# Substitutions in a minibinder against a Frankia Fe2OG dioxygenase domain

The target is the Fe2OG dioxygenase domain-containing protein from Candidatus Frankia alpina.

Target sequence: MDWSALAAELDAVGCVPTGPLLTAAQCQEIAELYGDDRRFRSTPLLLRYRAGDWNALHRDLYGELVFPLQVVIGLDAPGVDYTGGEFLLVEQRMRAQSRGGAHTLPRGHALIFTTRDRPTPSVRGWSASPMRHGVSTVRTGERHTLGLIFHDAA

Starting binder sequence: GRPLGVSVFVVDLRRDRRLYIVLVWDPDERALYIVAYAQRVSDGRIVDVNLDTVRVRVDPDGRPVSVERLPRR

This is the structural model for those sequences.
Amino acid sequence: MDWSALAAELDAVGCVPTGPLLTAAQCQEIAELYGDDRRFRSTPLLLRYRAGDWNALHRDLYGELVFPLQVVIGLDAPGVDYTGGEFLLVEQRMRAQSRGGAHTLPRGHALIFTTRDRPTPSVRGWSASPMRHGVSTVRTGERHTLGLIFHDAA
Amino acid sequence: GRPLGVSVFVVDLRRDRRLYIVLVWDPDERALYIVAYAQRVSDGRIVDVNLDTVRVRVDPDGRPVSVERLPRR
């Protein structure tokens, strides 16, 4: 894929895919650690969605962030290990149309997205344009992801 | 230059391996660097040499705008 075309497309929807970051074997081994927090030496989030599971559109409320970005790594193969379960990203607008996207998260690839609210000037004053994210219903199988979230610096 | 932001995520895998995922934010470049690698704990050798370093550039509004993959050599 042309980098220029990729950047323009993803800038329009507020996230970028990285291409492969982890190997398939690494993804499988991490997914198998679900429920065993002793193996993690920082604060990544290992999540598992089974058929029927979903996550509502929301905004994560962490302290003041050094990095305005979040990283989510897919650990299962869409279309093979699960169906549905798309990553959802929506820019909420109070007095204008919202833009949303659905993204498939290939195994071992990451999506990078912003969670910062942006004040949006309007004719009638300021409005908030929060970026919210969620997960569509998993229809079959299991979907694991690893979330990397920055916390306030000590 | 302004100091780099660094976060390191560590996962103990099976068979004597430890996975590192390293995020580096360079505020002067407005870029996030991501690298992942595994190390065999018993001898310190890098064993799962995966992938290029990923560089993500970010616009002044905080949106990611480009992705480049840099060889790990």

All structures and binding effects described here come from computation, not from experiment.

Step 1. The binder takes A38F in strand 3 and E68S in strand 5, and predicted affinity is about the same. A38 has no stable partner, whereas the phenylalanine reaches target L22 and Q26; the serine gives up a glancing contact with target W3. The pose shifts, and binder L19, W25 and A36 lose packing against target L22, F67 and L21, respectively. Gains and losses may cancel, and the starting design remains the baseline.

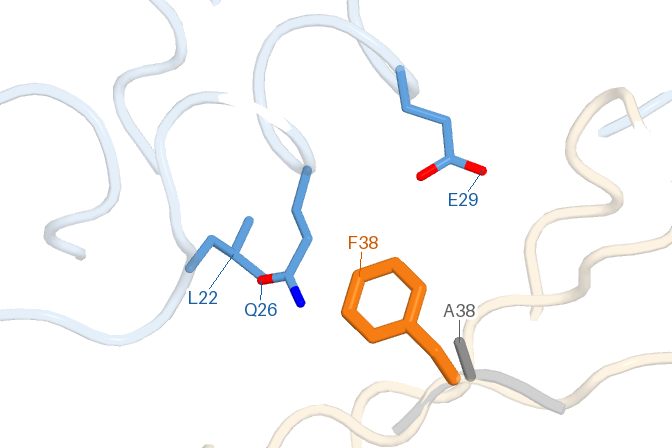
A38F beside target L22, Q26 and E29, with the old side chain in gray, the new one in orange and target residues in blue. Throughout, dashed lines are the polar contacts of just the one model drawn; only those that persist from model to model count as bonds in the text.

Step 2. S66E, in binder strand 5, leaves computed binding essentially unchanged. The serine only grazes target A7 and the glutamate finds no lasting contact, so this position seems to contribute little to the interface. The substitution is not kept.

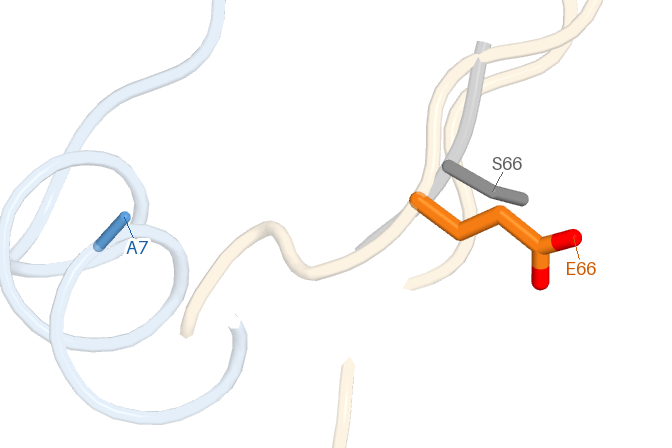
S66E shown with target A7.

Step 3. A38I is predicted to diminish binding. The isoleucine adds packing against target Q26, which also gains a hydrogen bond from binder D48, while binder L19 comes away from target L22. The larger phenylalanine of step 1 is tolerated with the same loss at L19, so neither bulk nor these contacts clearly explain the result. The baseline keeps its alanine.

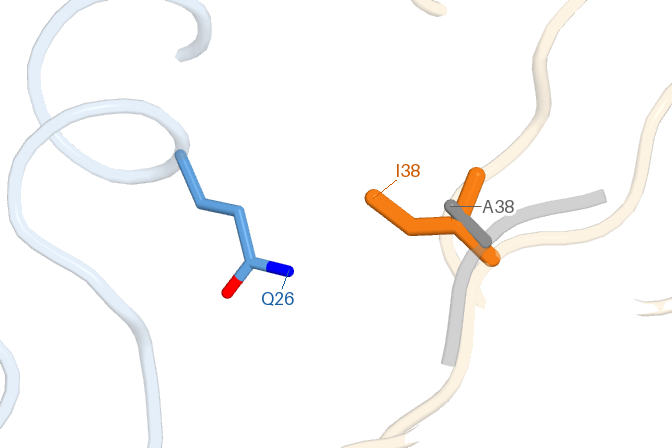
A38I next to target Q26.

Step 4. With D12Y in strand 1 and G62L in a loop, predicted affinity is far lower. Binder D12 pairs its backbone with target R39 and forms a salt bridge to target R41. In the shifted pose, the tyrosine lies against target E29, I30 and L33 instead, and the leucine meets target P68. Binder V10 also loses its backbone hydrogen bond to target R41. Unpairing strand 1 is a plausible cause, though either substitution could set it off, and both are discarded.

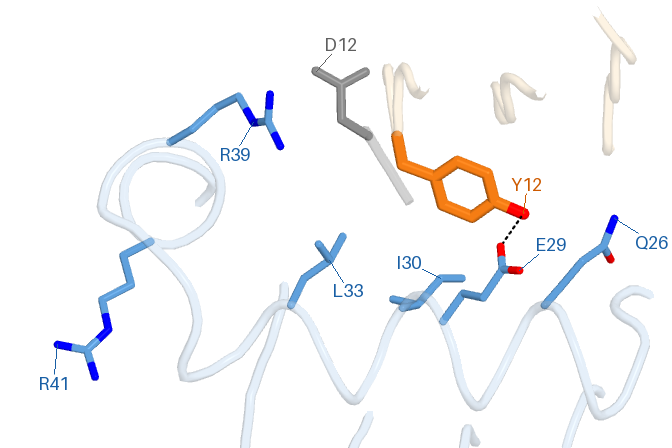
D12Y among target Q26, E29, I30, L33, R39 and R41.

Step 5. F9L in strand 1, together with L32I in strand 3, comes out behind in the prediction. Leucine 9 retains the ring's partners, target P44 and L148, and adds L146, while position 32 still rests on target L69 and F150. Elsewhere, binder L19 and A36 lose touch with target L22 and L21. The local contacts offer no clear cause, and the baseline stands.

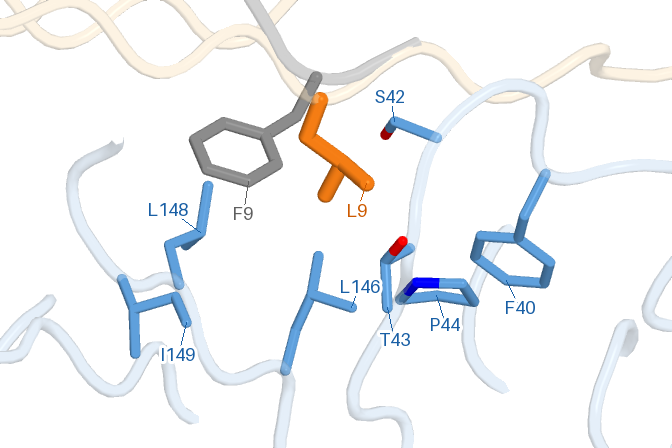
F9L with nearby target residues, including P44, L146 and L148.

Step 6. F9M is made alone, and computed binding goes down. Methionine keeps target L148 and picks up L146 but lets go of P44. Since the leucine variant holds P44 and also falls behind, the likelier common factor is the missing aromatic ring, whose broad, rigid face may fit this hydrophobic patch better than an aliphatic chain. Binder F9 stays.

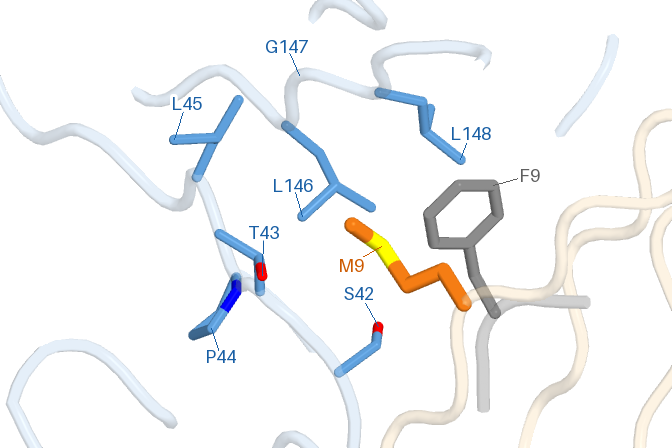
F9M with target S42 to L45 and L146 to L148.

Step 7. V8A in strand 1 and L23I in strand 2 are predicted to be tolerated, with no real gain. Position 8 only skims the target as either residue. Binder L23 lies on target V71, L148 and F150, whereas isoleucine lies on F67 and F150, apparently exchanging one set of hydrophobic contacts for a comparable one. Neither substitution is carried forward.

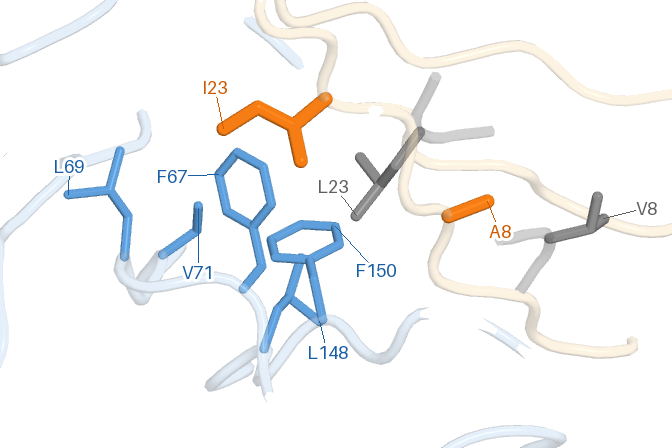
L23I and V8A with target F67, L69, V71, L148 and F150.

Step 8. R63F, in the loop between binder strands 4 and 5, is predicted to boost binding. The arginine forms a salt bridge with target E91; the phenylalanine instead settles against target G14, T114, D117, R118 and M131. Nearby, binder D61 gains packing on target P119. A ring can cover methionine and the nonpolar parts of polar residues, which is probably worth more here than an ion pair competing with water. This design becomes the baseline.

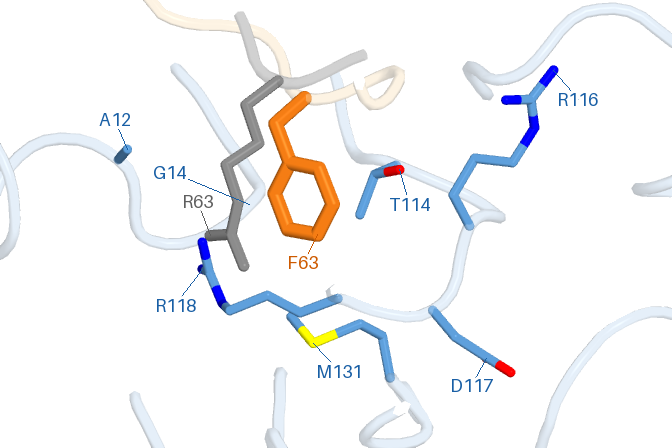
R63F among target residues including G14, T114, D117, R118 and M131.

Step 9. Combining L13N in strand 1 with A36I in strand 3 lowers predicted affinity. The isoleucine extends alanine's contact with target L21 to L22. The asparagine hydrogen-bonds to target E29, but binder positions 12 and 13 each lose a backbone hydrogen bond to target R39, and the salt bridge from binder R14 to target E32 breaks. Loosening this end of strand 1 may be the cost, although the substitutions are not separated. Both are dropped.

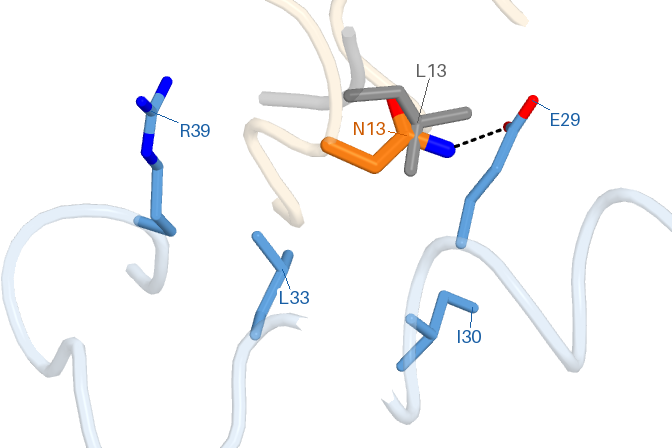
L13N near target E29, I30, L33 and R39.

Step 10. I21T, in binder strand 2, is predicted to be severely damaging. The variant cannot be placed reliably on the target, so there are no new contacts to read. The isoleucine only brushes target I73, L146 and L148, too little to explain such a loss. Perhaps a smaller side chain bearing a hydroxyl is poorly accommodated in these nonpolar surroundings, or it unsettles the binder's own sheet. The baseline retains I21.

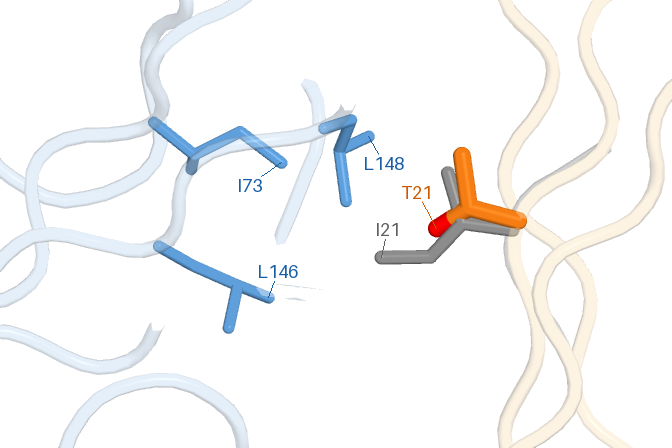
I21T laid onto the baseline's pose, with target I73, L146 and L148.

Step 11. When L13V in strand 1 is paired with V56M in strand 4, computed binding goes down sharply. In the baseline, the backbone of binder L13 bonds to target R39 and binder V56 sits against target I112. No trustworthy model of the new complex emerges, so the loss cannot be traced to either site, and the pair is rejected.

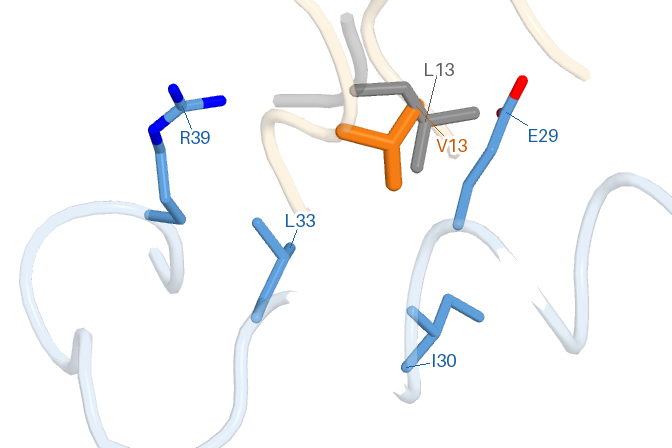
L13V with target E29, I30, L33 and R39.

Step 12. V11I in strand 1 and V49P in a loop come out ahead in the prediction. Valine 11 contacts target F40, and isoleucine, one carbon larger, also reaches target I30 and L146. Along the same strand, the backbone of binder V8 gains a hydrogen bond to target S42. Position 49 makes no persistent contact before or after, though proline could stiffen its loop. Better filling of a hydrophobic recess is an attractive explanation, but the gain belongs to the pair, and both enter the baseline.

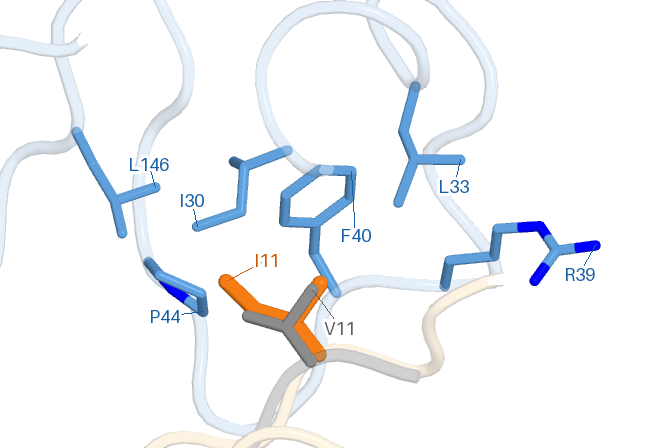
V11I among target I30, L33, R39, F40, P44 and L146.

Step 13. The loop substitutions R15G and F63R are predicted to diminish binding. Position 15 has no regular target partner in either form. Arginine 63 recovers its salt bridge to target E91, but sits near the like charge of target R93 and keeps only G14 of the ring's partners. Binder D61 and G62 also lose their contacts with target P119 and T114. This mirrors step 8, though the glycine may contribute, and the baseline is unchanged.

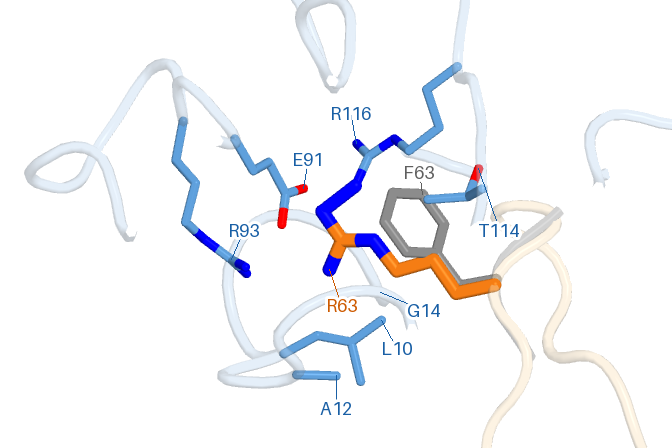
F63R with target residues including G14, E91, R93 and T114.

Step 14. With D12Y in strand 1 and D61A in a loop, predicted affinity is higher. This time the tyrosine preserves the backbone hydrogen bonds to target R39 and replaces the salt bridge to target R41 with packing, as aromatic rings often do against arginine. Alanine 61 rests on target P119 as the aspartate did. Binder R18 and D48 are also relieved of like-charge encounters with target R41 and E29. Neither substitution can be credited alone, but the contrast with step 4 suggests that the accompanying residues matter. Both join the baseline.

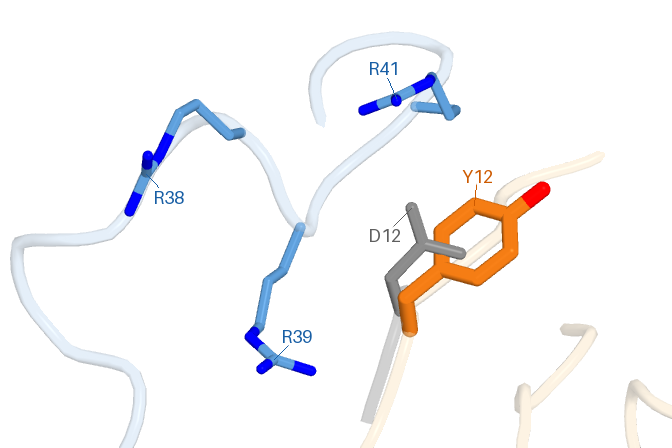
D12Y beside target R38, R39 and R41.

Step 15. I11V in strand 1 plus P64V in a loop comes out far behind in the prediction. Valine 11 retreats to target F40, giving up I30 and L146. Binder P64 nestles against target G14, C15, V16, L69 and T114, of which valine keeps only V16 and L69, and binder G62 and F63 both lose target T114. The proline may hold this loop in shape, but two sites lose contacts at once and their shares are unknown. Neither substitution is kept.

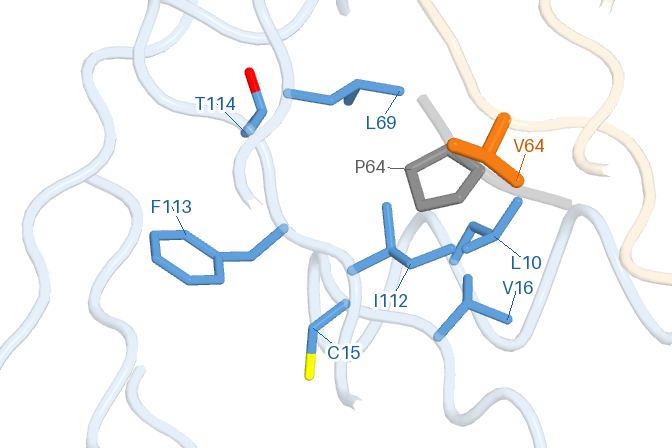
P64V with target residues including C15, V16, L69 and T114.

Step 16. L13Q in strand 1 and L19R in strand 2 are predicted to be highly damaging, and no dependable binding orientation is found. In the baseline, binder L13 bonds through its backbone to target R39, and binder L19 lies against target L22 and I30. Putting a charge on that nonpolar surface is probably costly, but every variant altered at position 13 has also lost ground, so either could be responsible. The baseline keeps both leucines.

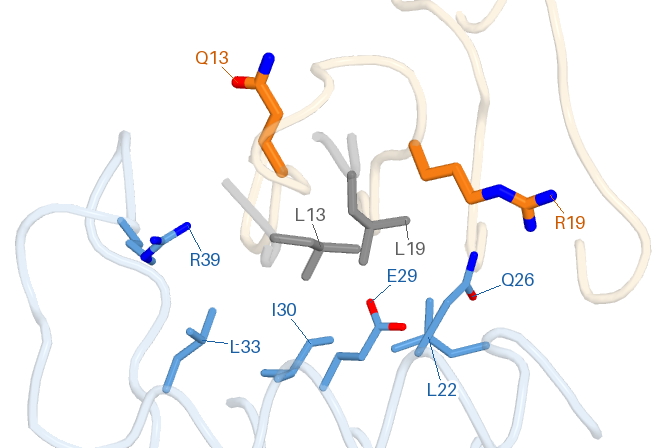
L19R and L13Q laid onto the baseline's pose, with target L22, Q26, E29, I30, L33 and R39.

Step 17. L32I on its own leaves predicted affinity about level. The isoleucine keeps target F67 and L69 and adds F150, while binder S7 and W25 lose their packing on F150. Either isomer seems to suit this patch, which points to F9L as the likelier problem in step 5, albeit on a different baseline. The substitution is not adopted.

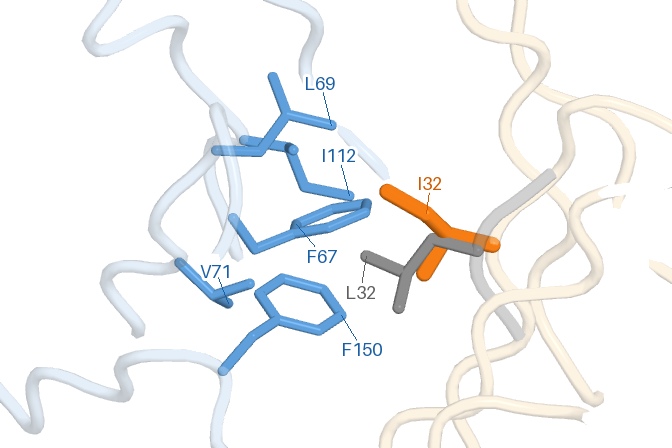
L32I among target F67, L69, V71, I112 and F150.

Step 18. After F9N in strand 1 and L19T in strand 2, computed binding goes down steeply. Binder F9 covers target S42, T43, P44, L148 and H151, whereas asparagine hardly reaches P44. Threonine 19 gives up target L22 and I30 for a faint contact with Q26. The backbone hydrogen bonds from binder V8 and V10 to target S42 and R41 also disappear, suggesting that hydrophobic packing at one or both positions helps keep strand 1 paired. Both substitutions are discarded.

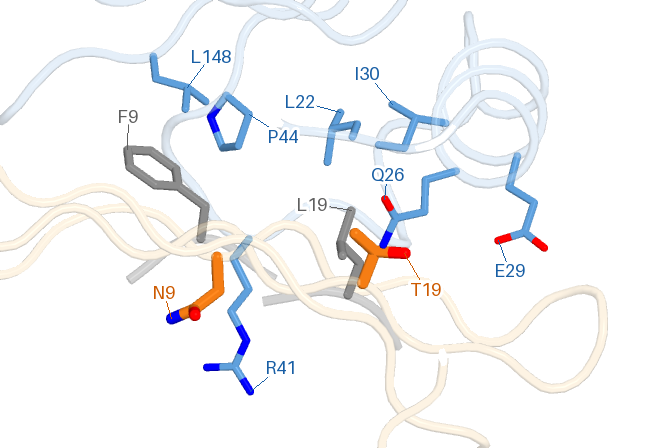
F9N and L19T with target residues including L22, Q26, I30, P44 and L148.

The best design overall is the baseline from step 14, which carries V11I, D12Y, V49P, D61A and R63F. Its predicted affinity is far higher than that of the starting binder, and its interface is modelled with confidence.

Final binder sequence: GRPLGVSVFVIYLRRDRRLYIVLVWDPDERALYIVAYAQRVSDGRIVDPNLDTVRVRVDPAGFPVSVERLPRR

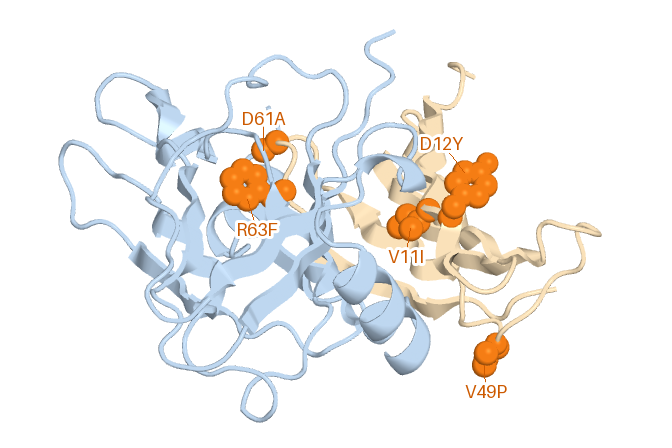
The whole final complex, with the target in pale blue, the binder in pale orange and the side chains that differ from the start as orange spheres.

Against this target, the predictions favor a binder whose first strand pairs with target R39 and R41 through the backbones of positions 12 and 10, with hydrophobic side chains alongside. They prefer phenylalanine at binder position 9, against target P44 and L148. Isoleucine at 11, reaching target I30, F40 and L146, and tyrosine at 12, lying on the target arginines, belong to favored pairs with proline at 49 and alanine at 61, respectively. The tyrosine is favored only in the design where the strand pairing survives.

Across the binder's sheet, the preference is for nonpolar residues: leucine at 19 against target L22 and I30, isoleucine at 21 by target L148, and leucine or isoleucine at 23 and 32 over the patch around target F67 and F150. In the loop after strand 4, phenylalanine at 63 is the only predicted gain traced to a single substitution, and it appears best supported by proline at 64.

The predictions argue against polar or charged replacements at binder positions 9, 19 and 21, aliphatic replacements at 9, isoleucine at 38 and arginine at 63. Binder L13 also looks best left alone, although it is only ever changed alongside another residue, as are L19 and P64. Added side-chain contacts bring no predicted benefit when they come with the loss of the backbone hydrogen bonds along strand 1.